Q: What surface does this 70-residue minibinder cover on its target, a Tir chaperone family protein from Hydrogenophaga?

The target is: MNLEAVEHCLHRAAEQSSVWAVIREATDATWMIVLADESIVDVEYDAAHAEFLFRAELGLVKDAIQRSSINDLILRCHGVIPVPTITLTQDQRYELLASWPMDPDAPQPLAVYLDDVASQITLWREVVNQPTASGTCGDVIPELGLFA

The starting binder is: QEIDEESAVEFIAKEKGLSSTSQEIIAAVFAIASDFNPNGEKKKTSEFEVGGKEYKVTIYRDKILEKAKN

Folding the sequences together gives this model.
């Protein structure tokens, strides 16, 4: 799929979602989207795998005890619910990574996915900034249904 | 306070001088959005410059105007 078609797909999805703005640097197949909470999500198209890649900063946590608590919660949630990929950089910054395949069999339209990613960014940003939660995954995603 | 698109971008570039950041980009987007005509288009495409780099932005006006009411 050429760059024009990819960009059009992103704009159609953004228009049908909670995204406030789509920003492109003039020369690259990279974008930024502005969410309702005023955060920026970096967007890239990976032509080799035919997918959009999303990256959002969640927060900087310099306190090692706080990071240990956050990491423990993330690991515990992975055993119970679908958790997006969350990484910790060398300068102690949590990032959320997500991807959406440009695939006719994709489980949801891109616009719906953008809203889900935005909700996940908001939720996990709160977790990163308030690590004293009860430690159960229900506290992280309170409206998520149970999986048997 | 009335803020036009070009004045806001120039103010941000002058304040930072050297580099672009997410905060500078967000400020430029909101400055452009604040110049929306209430009777105008539902989305606006504009160009701006931060840190010597040029950007093209499409702003979905209806979503931002709802935020401004709060």
């Amino acid at each position: 799929m050429n760059l024009e078609a990819v960009e059009h797909c992103l704009h159609r999805a953004a228009e049908q979602s909670s995204v406030w703005a789509v920003i492109r640097e003039a020369t690259d197949a990279t974008w930024m989207i502005v969410l309702a909470d005023e955060s920026i999500v970096d967007v890239e198209y990976d032509a080799a795998h035919a997918e959009f890649l999303f990256r959002a900063e969640l927060g900087l946590v310099k306190d090692a005890i706080q990071r240990s608590s956050i990491n423990d919660l993330i690991l515990r949630c992975h055993g119970v619910i679908p958790v997006p990929t969350i990484t910790l950089t060398q300068d102690q910054r949590y990032e959320l990574l997500a991807s959406w395949p440009m695939d006719p069999d994709a489980p949801q339209p891109l616009a719906v996915y953008l809203d889900d990613v935005a909700s996940q960014i908001t939720l996990w940003r709160e977790v990163v900034n308030q690590p004293t939660a009860s430690g159960t995954c229900g506290d992280v995603i309170p409206e998520l249904g149970l999986f048997a | 306070q009335e803020i036009d698109e070009e004045s806001a971008v120039e103010f941000i570039a002058k304040e930072k001088g050297l580099s672009s950041t997410s905060q500078e980009i967000i400020a430029a987007v909101f400055a452009i959005a604040s110049d929306f005509n209430p009777n105008g288009e539902k989305k606006k495409t504009s160009e701006f410059e931060v840190g010597g780099k040029e950007y093209k932005v499409t702003i979905y006006r209806d979503k931002i105007l709802e935020k401004a009411k709060n």

A: It covers the target's exposed strand edge from Trp20 to Glu25, the helix carrying His11, and a patch around Met32 and Ile40. The binder's second strand pairs with that edge, and its helices pack alongside. Every structure and binding verdict here comes from computation, with nothing measured.

Q: What happens with asparagine in place of the binder's Lys63 and valine in place of its Lys67?

A: By the model, binding is about as likely as before. Asn63 keeps the hydrogen bonds to the target's backbone at Ala14, Ser17 and Val19. Val67 trades a salt bridge with target Glu38 for packing on Trp20. The starting design remains the current lead.

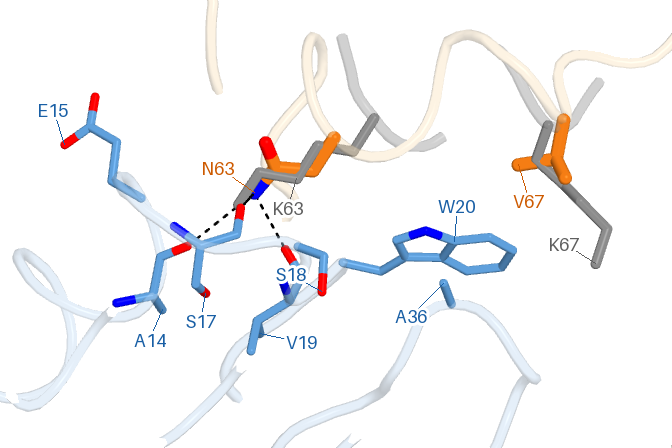
Asparagine and valine in place of Lys63 and Lys67 near target Val19 and Trp20, with old side chains gray, new ones orange and target residues blue. These views use one predicted model apiece and draw its polar contacts as dashes; a bond that most other predictions lack is treated as absent in the text.

Q: What about alanine in place of Val29, leucine in place of Lys53, lysine in place of Tyr60 and lysine in place of Ile64?

A: This candidate is less likely to bind, and the model cannot place it reliably. The old side chains met the target's Ile23, Glu25, His11 and Trp20. Losing nonpolar packing may be the cost, but no single swap can be blamed.

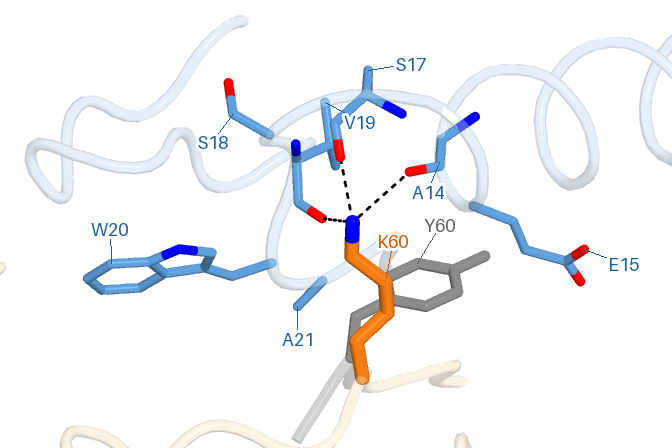
Lysine in place of Tyr60, near target Ala14, Glu15 and Trp20.

Q: And alanine in place of Ile25, histidine in place of Ile26, tryptophan in place of Tyr55 and histidine in place of Lys67?

A: The model rates it less likely to bind. Trp55 still lies against target Ile23 and Glu25, and His67 meets Trp20. However, Ala25 hardly reaches target Met32, His26 lets go of Ile40, and the binder's Phe30 loses its packing. A weakened hydrophobic face on the second helix is a plausible cause.

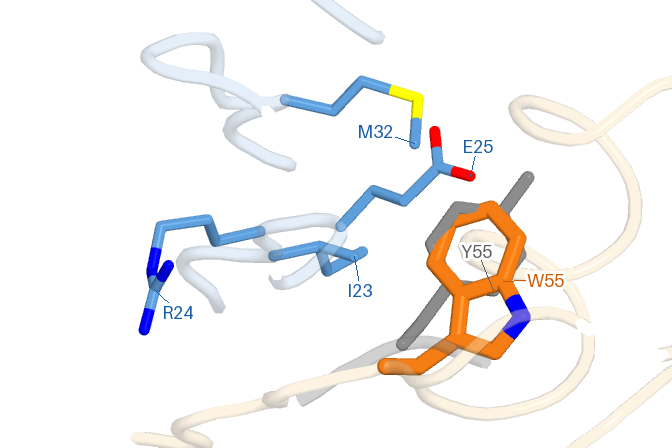
Tryptophan in place of Tyr55, near target Ile23, Glu25 and Met32.

Q: How does tyrosine in place of Gly17 fare?

A: It is more likely to bind, by the model, and becomes the current lead. Glycine made no lasting contact from this loop, whereas the tyrosine rests against target Ser39, Glu57, Leu58 and Arg125. Its ring probably helps by covering additional surface, and its hydroxyl suits the polar surroundings.

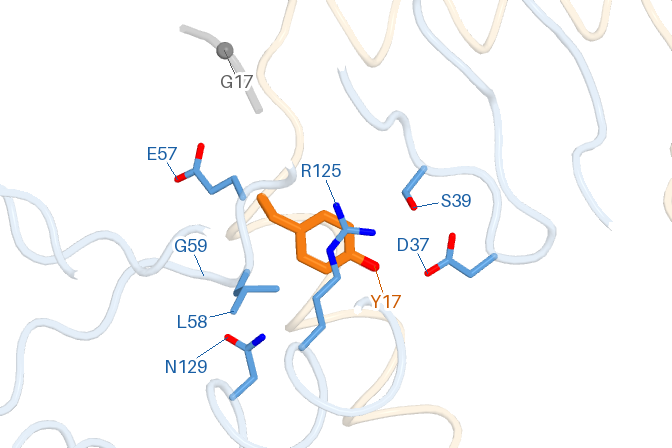
Tyrosine in place of Gly17, near target Ser39, Glu57, Leu58 and Arg125.

Q: What about lysine in place of Ser22 and leucine in place of Ile26?

A: Binding is predicted to be more likely, so both swaps join the current lead. Ser22 only grazed target Ile40, while lysine lays its long chain against it and forms a salt bridge with Asp42. Leu26 keeps target Val34 and exchanges Ser39 and Ile40 for Glu38. The charge pair may explain the gain, though neither swap is tested alone.

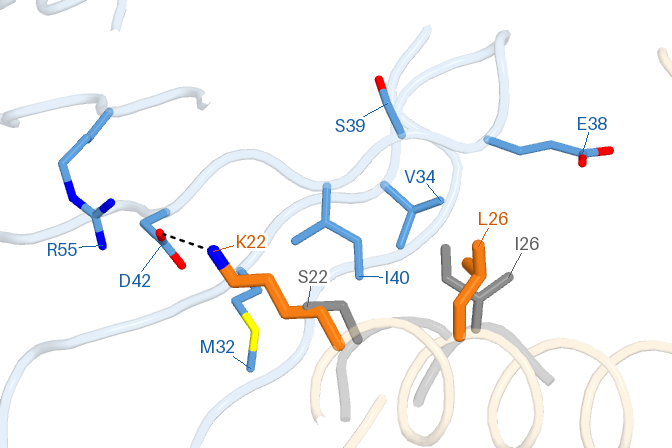
Lysine and leucine in place of Ser22 and Ile26, near target Val34, Ile40 and Asp42.

Q: Suppose we put aspartate in place of Lys14, tryptophan in place of Tyr17, glutamate in place of Lys53 and glutamate in place of Lys63?

A: The modelled chance of binding hardly moves, and the current lead stays. The binder shifts position, Trp17 and Glu53 make no lasting contact, and Glu63 gives up backbone hydrogen bonds. In return, Asp14 pairs with target Lys62 instead of Glu38, and Glu63 and the binder's Arg61 meet target Trp20, perhaps offsetting the losses.

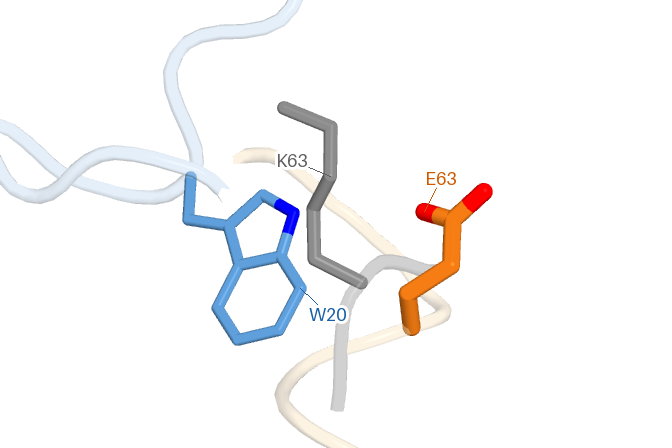
Glutamate in place of Lys63, near target Trp20.

Q: And arginine in place of Val9, threonine in place of Lys56, phenylalanine in place of Tyr60 and tyrosine in place of Lys63?

A: The model finds it neither more nor less likely to bind. Arg9 stays off the interface, and Thr56 retains the backbone bond to target Arg24. Phe60 loses the hydrogen bond to target His11 but adds packing on Ala14, Ala21 and Val22, while Tyr63 exchanges hydrogen bonds for contact with Trp20. Packing seems able to replace these polar contacts.

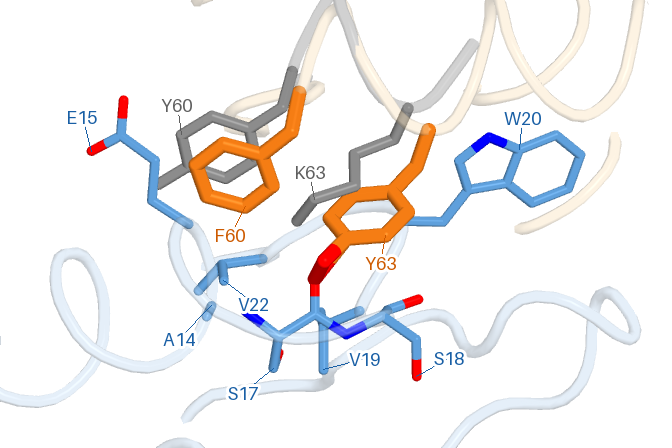
Phenylalanine and tyrosine in place of Tyr60 and Lys63, near target Ala14, Glu15 and Trp20.

Q: What does histidine in place of Ser34 do?

A: It leaves binding about as likely, by the model. Neither side chain on this helix engages the target consistently.

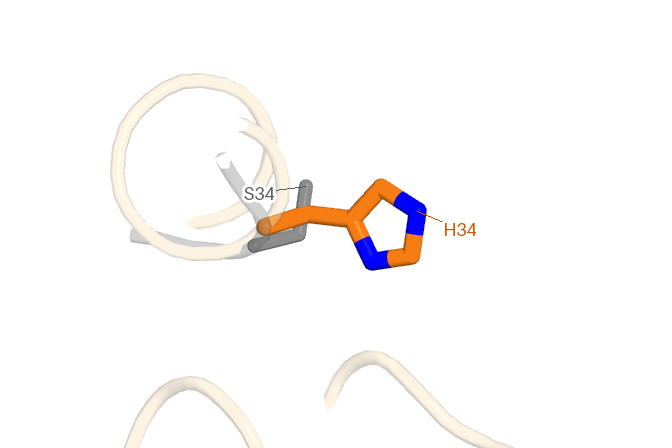
Histidine in place of Ser34, with no target residue close enough to draw.

Q: What about valine in place of Thr58?

A: The predicted likelihood of binding holds level. Both are branched residues suited to strands, and both touch target His11 and pair with Val22 through the backbone, so the hydroxyl appears dispensable.

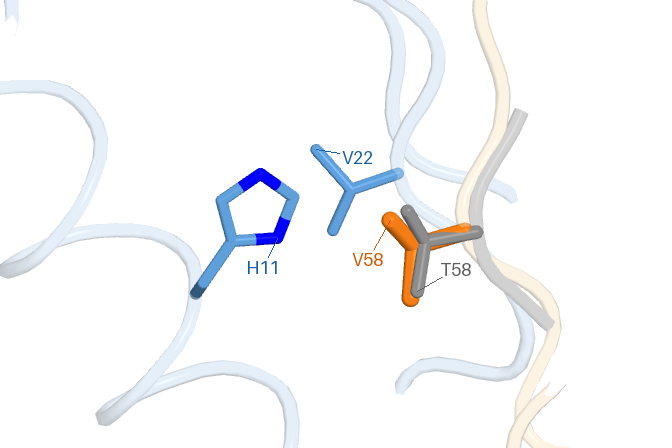
Valine in place of Thr58, near target His11 and Val22.

Q: And phenylalanine in place of Tyr17?

A: By the model, it is roughly as likely to bind. The ring keeps target Leu58 and Arg125 and moves from Ser39 and Glu57 toward Gly59 and Asn129. That suggests the ring matters more than the hydroxyl.

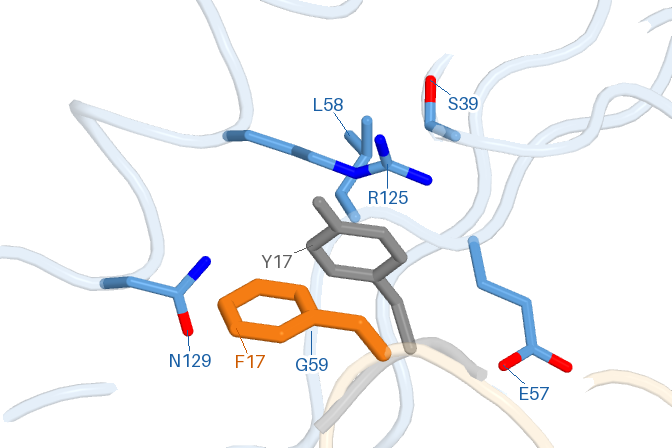
Phenylalanine in place of Tyr17, near target Leu58, Gly59 and Arg125.

Q: What about glutamine in place of Phe30, alanine in place of Tyr55, methionine in place of Lys56 and glutamate in place of Lys63?

A: It is far less likely to bind, and the model finds no trustworthy arrangement. Phe30 covered target Trp20 and Glu38, and Tyr55 covered Ile23, Glu25 and Met32. Earlier candidates tolerate Glu63 and a swap at 56, so the two lost rings are the likelier cause.

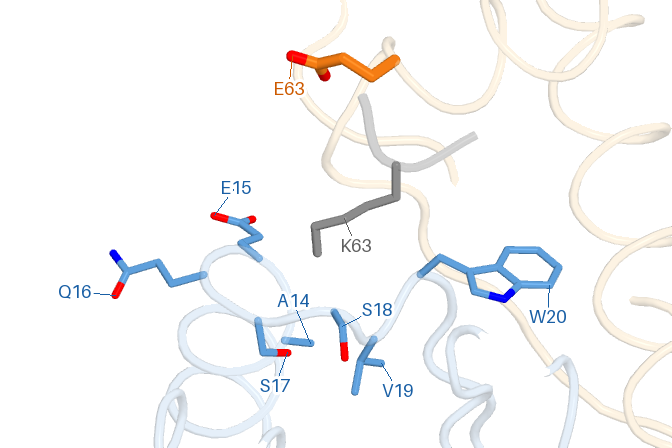
Glutamate in place of Lys63, near target Ala14, Ser17 and Val19.

Q: How about tyrosine in place of Lys14?

A: The prediction for binding stays much the same. This loop position loses its salt bridge with target Glu38 and gains nothing, so that bridge probably contributes little.

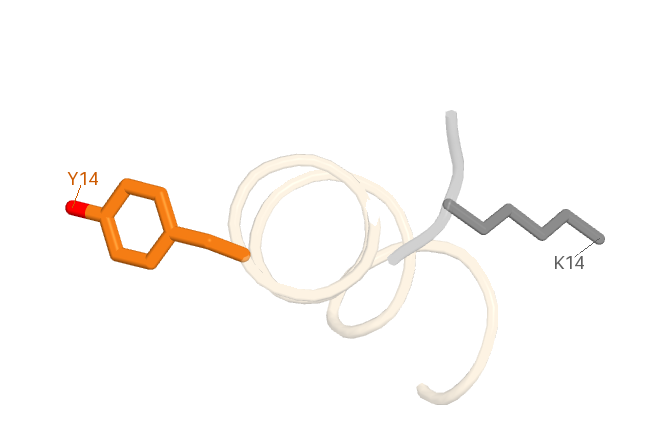
Tyrosine in place of Lys14, with no target residue close enough to draw.

Q: And phenylalanine in place of Tyr17 with tyrosine in place of Phe30?

A: The model gives it similar odds of binding. Phe17 holds only target Arg125. Tyr30 preserves the packing on target Trp20 and Glu38 and adds a hydrogen bond to Glu38, so either ring seems to fit.

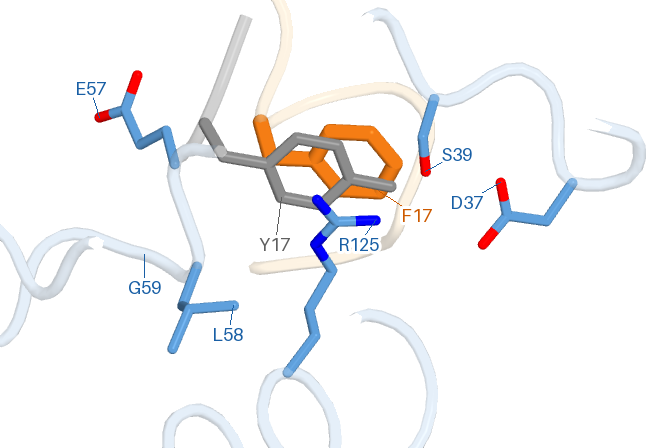
Phenylalanine in place of Tyr17, near target Leu58 and Arg125.

Q: What about glycine in place of Glu5, valine in place of Lys16, lysine in place of Leu18 and glutamate in place of Lys56?

A: Binding comes out about equally likely in the model. Val16 meets target Glu57, Leu58 and Arg125, and Lys18 forms a salt bridge with Asp91. Glu56 keeps its strand pairing, and Gly5 loses only a glancing contact. The binder's Tyr17 leaves target Arg125, so the loop may just be redistributing its contacts.

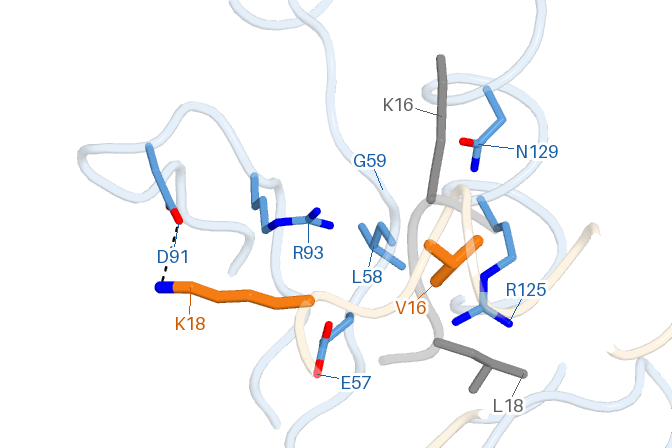
Valine and lysine in place of Lys16 and Leu18, near target Glu57, Asp91 and Arg93.

Q: And valine in place of Thr58 with aspartate in place of Tyr60?

A: This pair makes no appreciable difference to predicted binding. Val58 behaves as before. Asp60 drops the contacts with target His11 and Glu15 but touches Trp20 and keeps the backbone bond to it, so this position apparently needs no ring.

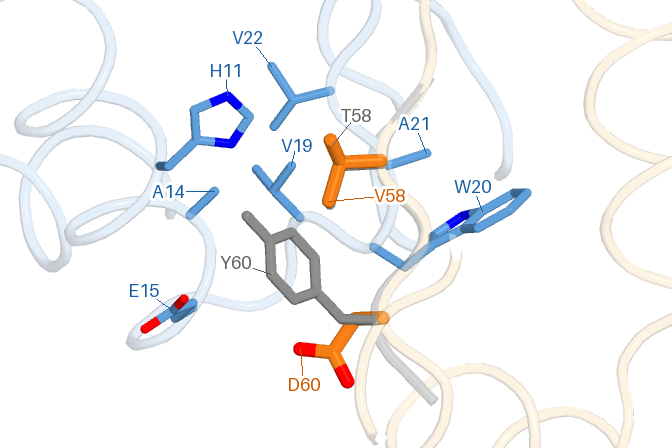
Valine and aspartate in place of Thr58 and Tyr60, near target His11, Trp20 and Val22.

Q: What comes of histidine in place of Lys67?

A: It is about as likely to bind, by the model. In the current lead, the lysine only brushes target Trp20 and Ala36. Histidine rests on Trp20 and hydrogen bonds to Glu38, and the contacts do not explain why this brings no gain.

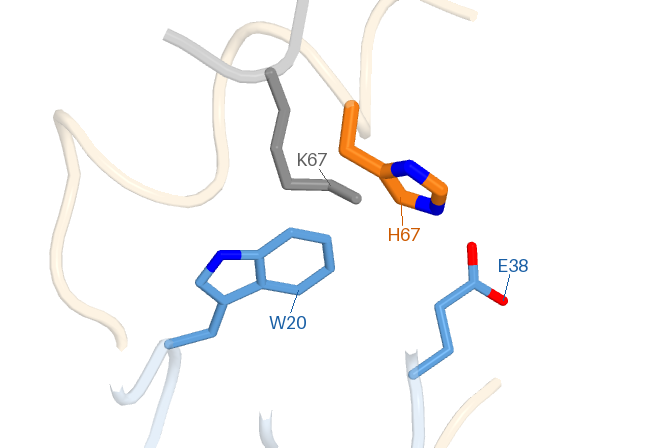
Histidine in place of Lys67, near target Trp20 and Glu38.

Q: What about valine in place of Lys56 and lysine in place of Val57?

A: The model judges it far less likely to bind. Val56 keeps the backbone bond to target Arg24, but Lys57 scarcely reaches Ile23, and the binder's Val29 loses Ile23 too. Since position 56 accepts other swaps, the likely trouble is a charge pushed into this hydrophobic cluster.

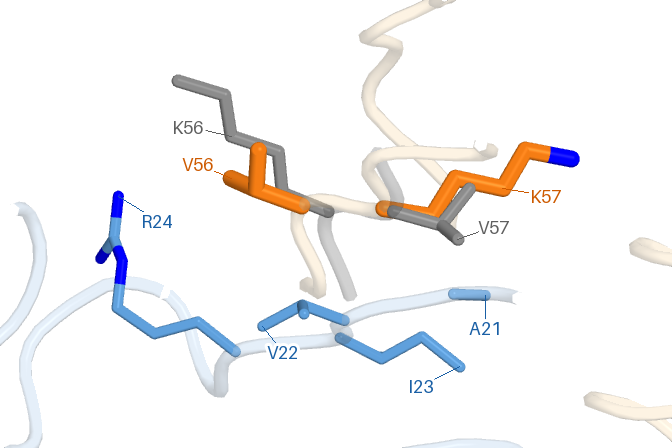
Valine and lysine in place of Lys56 and Val57, near target Val22, Ile23 and Arg24.

Q: And tyrosine in place of Phe36, leucine in place of Lys56, valine in place of Thr58 and histidine in place of Lys67?

A: This candidate is more likely to bind, by the model, and takes over as the current lead. Tyr36 makes no lasting target contact, Leu56 and Val58 keep their backbone bonds to target Arg24 and Val22, and His67 settles against Trp20. Val58 and His67 were each neutral alone, and the contacts leave the gain unexplained.

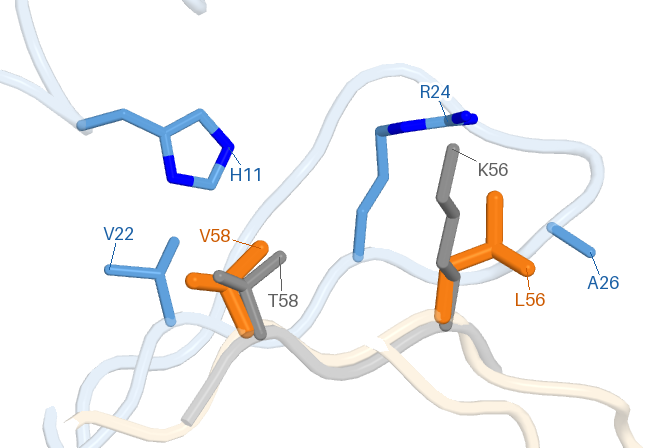
Leucine and valine in place of Lys56 and Thr58, near target His11, Val22 and Arg24.

Q: Which design comes out best overall?

A: That one, which is far more likely to bind than the start, by the model, and has a confidently predicted interface. It carries Tyr17, Lys22, Leu26, Tyr36, Leu56, Val58 and His67.

Its sequence is: QEIDEESAVEFIAKEKYLSSTKQEILAAVFAIASDYNPNGEKKKTSEFEVGGKEYLVVIYRDKILEHAKN

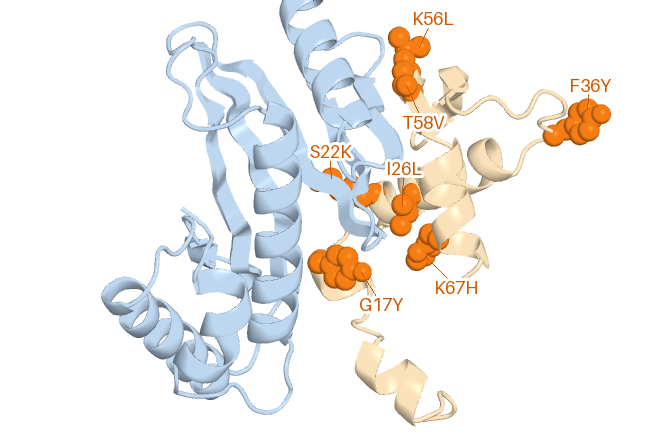
The final complex, with the target pale blue, the binder pale orange and side chains that differ from the start as orange spheres.

Q: What does this target want from a binder?

A: The predictions favor a strand whose backbone at binder positions 56, 58 and 60 pairs with target Arg24, Val22 and Trp20, with some freedom in those side chains. Around it, they favor nonpolar residues at 29 and 57 against target Ile23, aliphatic ones at 25 and 26 toward Met32 and Val34, and aromatic rings at 30 and 55 over Trp20 and Ile23.

At the rim, they favor tyrosine or phenylalanine at binder position 17 near target Arg125, and possibly lysine at 22 facing Asp42. Binder positions 14, 63 and 67 are more forgiving. The changes to avoid, each seen only alongside other swaps, are a charge at 57, losing the rings at 30 and 55, and shrinking the nonpolar side chains at 25 and 29.